The target is a metallo-beta-lactamase domain-containing protein from a flowering plant, and the sequence used here may be a single domain of it. Its binding site is a largely hydrophobic stretch of beta strands and neighboring loops. The binder is a nanobody, numbered sequentially along its chain. All structures and outcomes below are model predictions, plausible but untested by experiment.

Target sequence: MLYKVIPLPVWHGSGYRSLGFRFGNTCYISDVSDIPEETYPILQDCELLIMDALRPDRSSATHFGLPRALEEVRKIKPKRTLFTGMMHLMDHEVVTERLLKLRETEGIDVQLSYDGLRVPVSL

Starting nanobody: QVQLQESGGGLVQAGGSLRLSCAASGQTSSIQLMGWFRQAPGKEREFVALIILKVGISYYADSVQGRFTISRDNAETTVYLQMNSLKPEDTAVYYCAAVALTSSGRLEDFAYWGQGTQVTVSS

In silico complex, binder last:
Amino acid sequence: MLYKVIPLPVWHGSGYRSLGFRFGNTCYISDVSDIPEETYPILQDCELLIMDALRPDRSSATHFGLPRALEEVRKIKPKRTLFTGMMHLMDHEVVTERLLKLRETEGIDVQLSYDGLRVPVSL
Amino acid sequence: QVQLQESGGGLVQAGGSLRLSCAASGQTSSIQLMGWFRQAPGKEREFVALIILKVGISYYADSVQGRFTISRDNAETTVYLQMNSLKPEDTAVYYCAAVALTSSGRLEDFAYWGQGTQVTVSS
Repeated sequence: MLYKVIPLPVWHGSGYRSLGFRFGNTCYISDVSDIPEETYPILQDCELLIMDALRPDRSSATHFGLPRALEEVRKIKPKRTLFTGMMHLMDHEVVTERLLKLRETEGIDVQLSYDGLRVPVSL
Repeated sequence: QVQLQESGGGLVQAGGSLRLSCAASGQTSSIQLMGWFRQAPGKEREFVALIILKVGISYYADSVQGRFTISRDNAETTVYLQMNSLKPEDTAVYYCAAVALTSSGRLEDFAYWGQGTQVTVSS
């Protein structure tokens, strides 16, 4: 079965557009500062969301930090989320602990990505 | 334009291993996804494995999960498929394929395909 790839328009800083993509029930969004309202219908029924979260405490002008990325996860409600792009190893460890606690308290399945991570989902 | 060239196919005994390579050339910076598909005689082409080049996250068909590994080189222009514990049902022509941005910044579905490399697994 050939997979269709669906573009996900997003903002990447003021006045600039970027594209994520959806294949099957996986949505990949990088280089994102904001998600336009017209993009959310395309994100419905997302099983795996892969999305940038570059900093543990705040967004930059061009990229989501962890607080904004978590807001989007709560809005989109994917079954599982992988955050990408976290800039420092020390941030990676601290954030991993926070996300494990968040899974326990809110029941949302969020994890930071790492090299070699395999995703056992059907496409 | 992007060109893909597979190599590494051949004849192997069941339980054996092969490593396929796919080298991309041309406008390689536009490539977002690379993957492997296969087609056995009389069957439809089927998905095998996929990697998101920027972040290294990989996906696998259920039939190859745990046996096959997709990876990429540091330049993100070559992908590999390590095939272990090969079975006769893995016999197929294996195709490399890619999803890339067009010059207008839009995504095309898997628009780029290699010529294929034959893998034959004997009992």

In the starting design, CDR2 lay across target Phe21, Phe23 and Tyr28, while CDR3 reached target Val5 and Pro7. Mutations always refer to the binder, and each variant was built on and compared with the current lead, initially this design.

V55Q+S58Y was strongly disfavored by the calculation. In CDR2, Val55 had rested against target Tyr28 and Thr84, and Ser58 had formed a backbone hydrogen bond with target Val119. The variant had no reliable binding pose, so a polar amide on a hydrophobic surface and crowding by tyrosine remained only possible explanations.

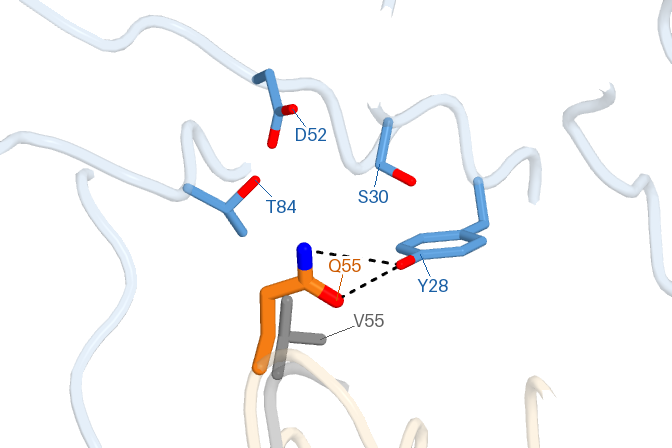
V55Q near target Tyr28 and Thr84, with the old side chain gray, the new one orange and target residues blue. The close-ups each come from a single predicted structure, whose polar contacts are dashed; a bond that most other predictions lack is treated as absent in the text.

V99I+G105N, in CDR3, was predicted to be tolerated but brought no gain. Residue 99 moved from target Val5 to Phe21, and Asn105 only brushed target Arg17 and Leu19. The pose shifted, with binder Lys54 trading target Asp31 for Asp52 and Ser58 losing its backbone bond. Gains and losses apparently balanced, and the lead was unchanged.

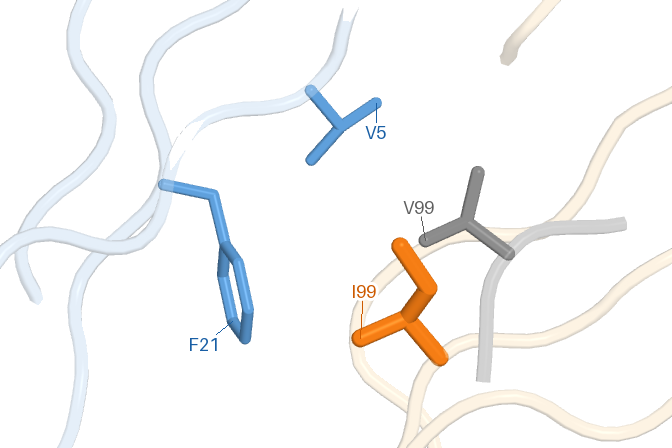
V99I beside target Val5 and Phe21.

I52Y+S58F+G105V was disfavored and yielded no dependable pose. Binder Ile52 had nestled among target Phe21, Phe23 and Tyr28. New aromatic rings there and at position 58 may have been too bulky for CDR2 to settle.

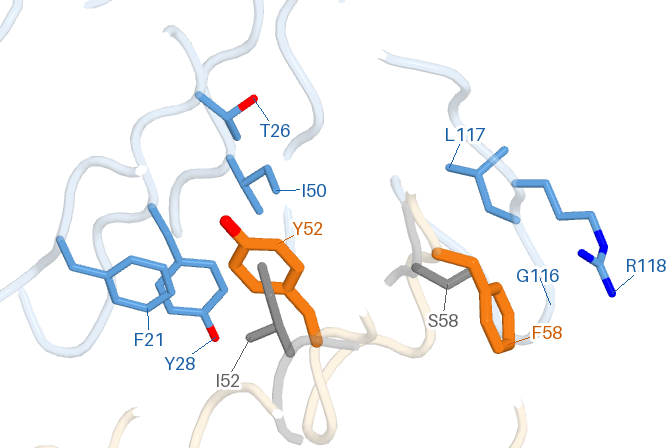
I52Y and S58F with target Phe21, Tyr28 and Gly116 to Arg118.

I52V+D109E was predicted to be damaging, again leaving the pose uncertain. Valine shortened the side chain facing the target's aromatic rings, while glutamate lengthened a CDR3 residue that had touched target Lys4 and hydrogen-bonded to the Val5 backbone. Either conservative change could have spoiled the fit.

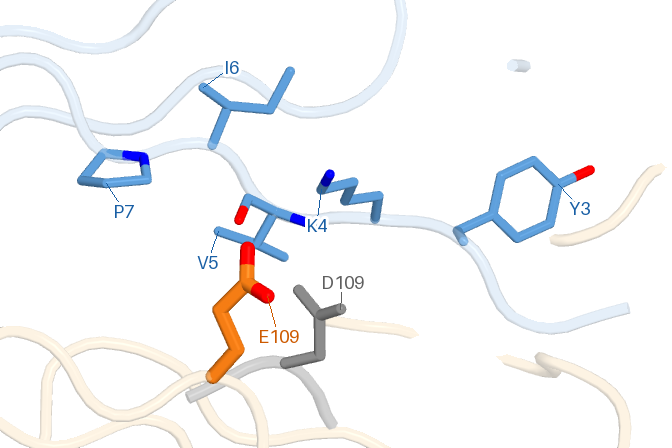
D109E alongside target Tyr3 to Pro7.

The calculation strongly favored Y59L+L107P, which became the current lead. In CDR2, Leu59 kept the tyrosine's contacts with target Phe23, Val119 and Val121 but gave up Thr26 and Leu48. In CDR3, residue 107 moved from target Pro7 and Phe21 to Leu19. New backbone hydrogen bonds joined binder Phe47 to target Tyr3 and binder Gly56 to target Gly116. The smaller leucine may have let the chains sit closer, although proline could also have helped by stiffening its loop.

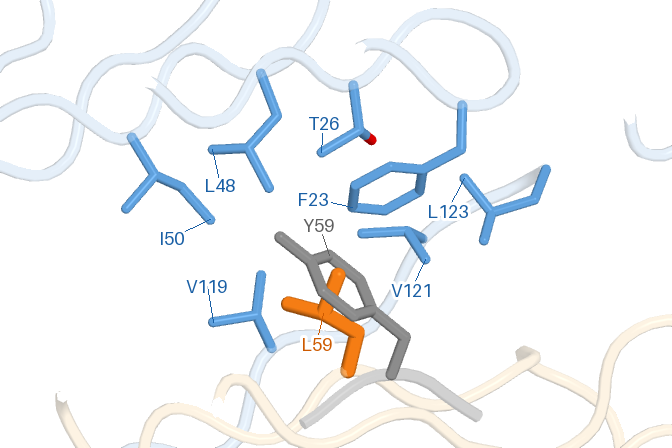
Y59L among target Phe23, Thr26, Leu48, Val119 and Val121.

L33I+V55I+S58T+L59A was predicted to be highly damaging. Ile33 in CDR1 still met target Phe23, and Ile55 added target Tyr28, but Ala59 fell short of Phe23. Thr58 kept the backbone pairing with target Leu117 and Val119 while losing serine's additional bond to Leu117. Binder Phe47 also left target Tyr3, suggesting a looser fit overall.

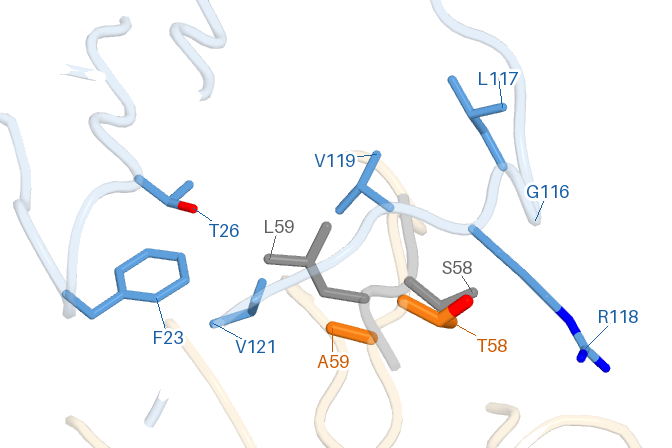
S58T and L59A with target Phe23, Leu117, Val119 and Val121.

K54R+L59Y+S103P was strongly disfavored. Arg54 paired with target Asp52 instead of Asp31, and Pro103 in CDR3 only grazed target Leu19. The restored Tyr59 touched target Leu123 in place of Val121, and binder Phe47 lost target Tyr3 and Val121. The larger ring may have displaced the neighboring framework.

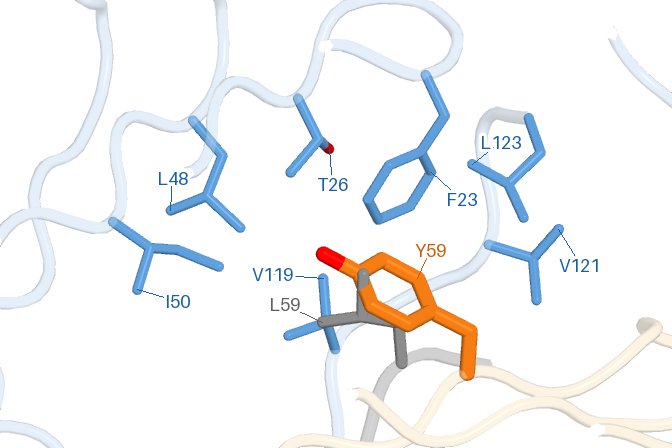
L59Y among target Phe23, Val119, Val121 and Leu123.

A large penalty was predicted for I52Y+I57D+S58D+L59M. Binder Ile52 and Ile57 had covered target Tyr28, Ile50 and Leu82, but CDR2 now moved elsewhere. Tyr52 and Met59 reached target Pro9, Asp57 formed a salt bridge with target Arg17, and the backbone pairing at position 58 vanished. Burying two carboxylates at the original site was probably too costly.

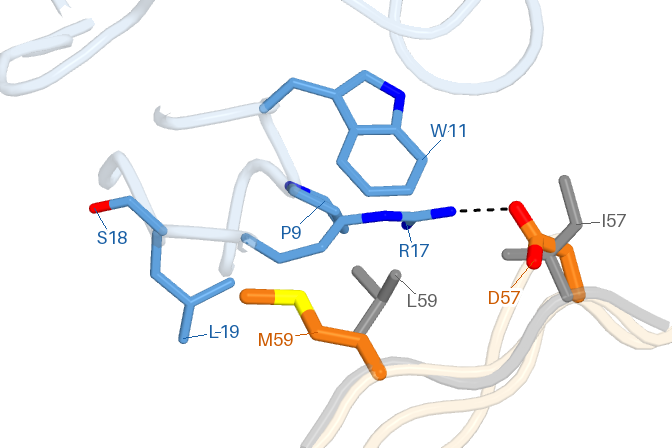
L59M and I57D near target Pro9, Arg17 and Leu19, with the old binder laid onto the new pose.

The calculation also weighed heavily against L33V+V55I+G56V+I57R. Arg57 gained a salt bridge with target Asp115 but abandoned Leu82, Ile55 exchanged target Thr84 for Tyr28, and Val33 largely withdrew from target Phe23. Backbone bonds from positions 56 and 58 to target Gly116 and Leu117 were lost. Glycine adopts conformations that valine resists, so position 56 may have needed that freedom.

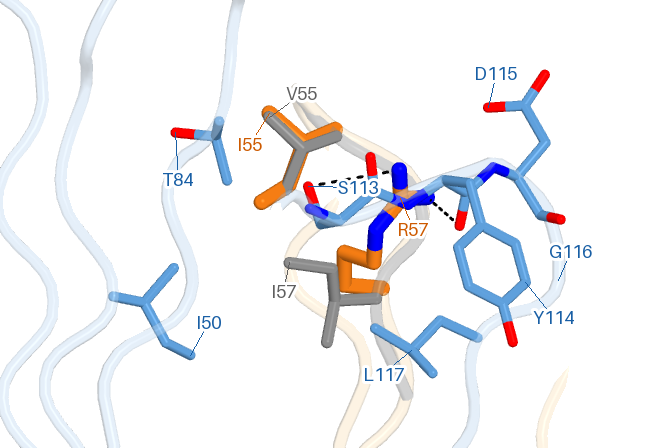
I57R and V55I with target Thr84 and Ser113 to Leu117.

G56H+L59W+L101F+G105K was disfavored. Phe101 in CDR3 extended the leucine's coverage of target Leu19 and Phe21 to Val5 and Pro7. However, His56 lost the bond to target Gly116, Trp59 lost target Phe23, and Lys105 placed a positive charge near target Arg17. Together these changes presumably outweighed the extra packing.

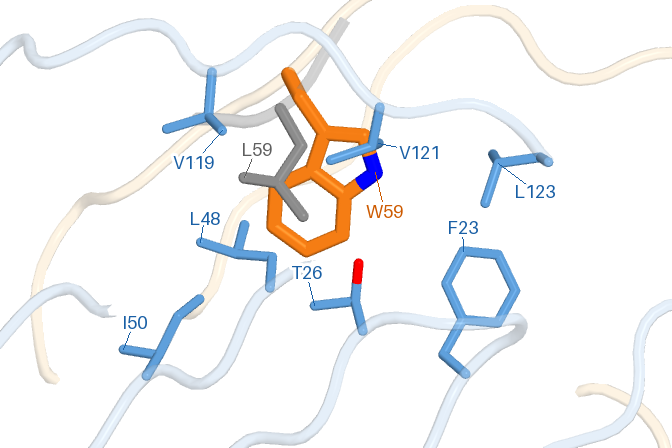
L59W with target Phe23, Val119 and Val121.

V55M+L59E+G105Y was predicted to be severely damaging, and no trustworthy pose emerged. Glutamate replaced a leucine that had lain against target Phe23, Val119 and Val121, none of which could offset a charge. This was a likely cause, though the larger residues at 55 and 105 may have contributed.

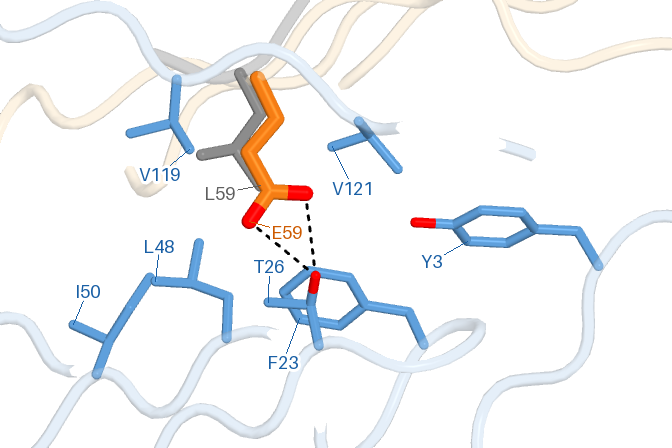
L59E with target Phe23, Val119 and Val121.

The calculation was indifferent to K54R+S58A+V99S, and it was not carried forward. Arg54 preserved the salt bridge with target Asp31, while Ser99 gave up most of valine's packing on target Val5 and Phe21. Ala58 retained the backbone pairing with target Leu117 and Val119, suggesting that the serine hydroxyl was dispensable.

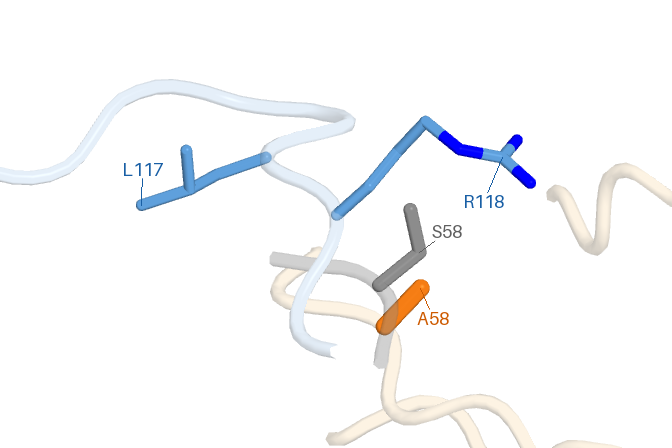
S58A beside target Leu117 and Arg118.

L33G+L50I+V99R+F110S was disfavored. Arg99 still lay against target Val5 and Phe21, but positions 33 and 50 both lost target Phe23. In CDR3, Phe110 had covered target Val5, Pro7, Leu19 and Phe21, whereas serine made no lasting contact. The loss of hydrophobic cover probably explained the decline.

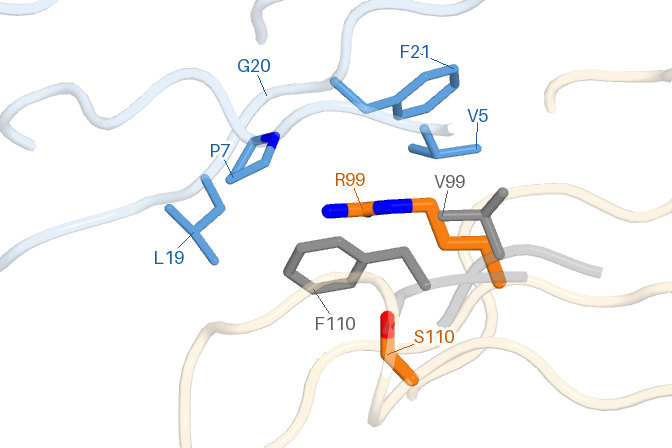
V99R and F110S with target Val5, Pro7, Leu19 and Phe21.

A100E+S104D+G105L+E108D, all in CDR3, was predicted to be advantageous and became the current lead. None of the original residues had engaged the target consistently, and Glu100 and Asp104 still did not. Leu105, however, settled against target Pro7, Pro9 and Arg17, while Asp108 made a backbone hydrogen bond with target Val5. These new contacts plausibly anchored the loop, although their separate contributions were unknown.

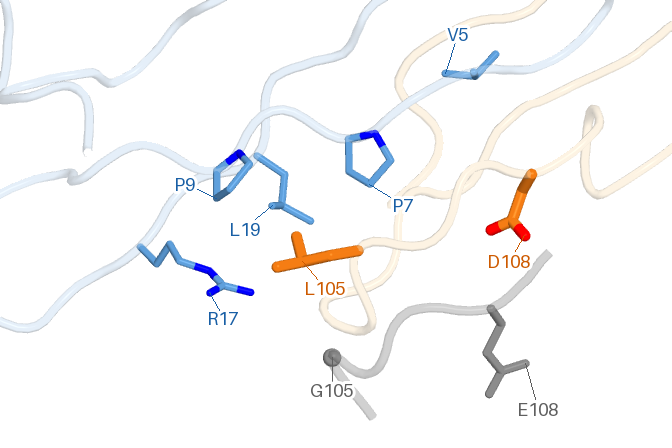
G105L and E108D with target Val5, Pro7, Pro9 and Arg17, with the old binder laid onto the new pose.

Q32R+L33A+S103G was favored and took over as the current lead. In CDR1, Gln32 had only skimmed the target, whereas Arg32 hydrogen-bonded to the backbone of target Leu19 and lay against Phe21. Ala33 relinquished most of its contact with that ring, perhaps making room, and Gly103 stayed peripheral. Arginine's long stem and polar tip seemed to suit a ring beside an accessible backbone.

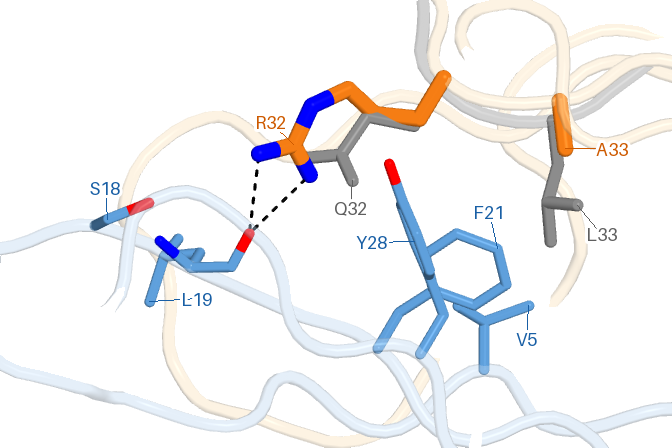
Q32R and L33A near target Leu19, Phe21 and Tyr28.

R32A+L59Y was strongly disfavored. Ala32 still touched target Phe21 but lost the hydrogen bond to Leu19. Tyr59 met the same target residues as leucine had, Thr26, Val119 and Val121, so contacts alone did not reveal a fault there. Both the missing bond and the bulkier ring may have mattered.

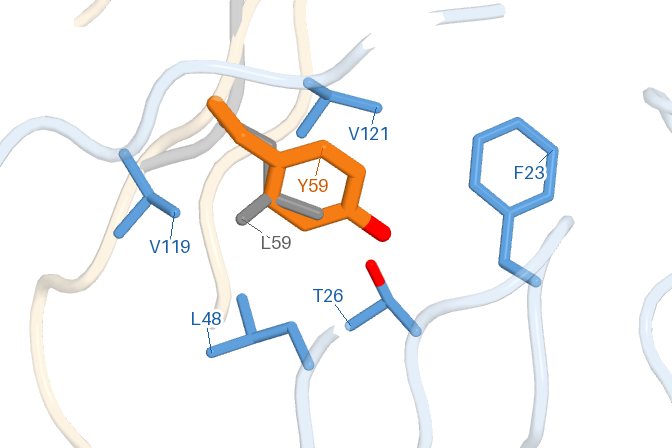
L59Y with target Thr26, Val119 and Val121.

The best design therefore carried Q32R+L33A+Y59L+A100E+S103G+S104D+G105L+L107P+E108D. It had a confidently modelled interface and was predicted to be far superior to the start.

Final nanobody: QVQLQESGGGLVQAGGSLRLSCAASGQTSSIRAMGWFRQAPGKEREFVALIILKVGISLYADSVQGRFTISRDNAETTVYLQMNSLKPEDTAVYYCAAVELTGDLRPDDFAYWGQGTQVTVSS

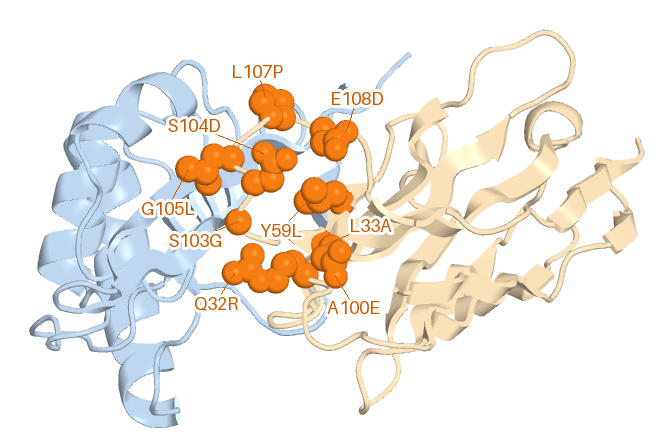
The final complex, with the target pale blue, the binder pale orange and side chains that differ from the start as orange spheres.

Overall, the predictions favored a binder that paired its backbone with both edges of the site and covered the hydrophobic surface between them. On one edge, binder Gly56, Ser58 and Tyr60 bonded to the target segment from Gly116 to Val121, with glycine preferred at 56 and serine or alanine at 58. On the other, binder Phe47 and Asp108 bonded to target Tyr3 and Val5.

The favored side chains were aliphatic at binder positions 50, 52, 55 and 57, facing target Phe23, Tyr28, Thr84 and Leu82, with leucine at 59 against target Val119 and Val121. Binder Leu101, Leu105 and Phe110 covered the surface from target Val5 and Pro9 to Phe21. A positive residue at 54 suited target Asp31, and arginine at 32 reached the backbone of target Leu19.

The predictions argued against aromatic residues at binder positions 52, 58 and 59, charges at 57 to 59, a small polar residue at 110, and lysine near target Arg17. Because every variant combined mutations, these preferences remained inferences about individual positions.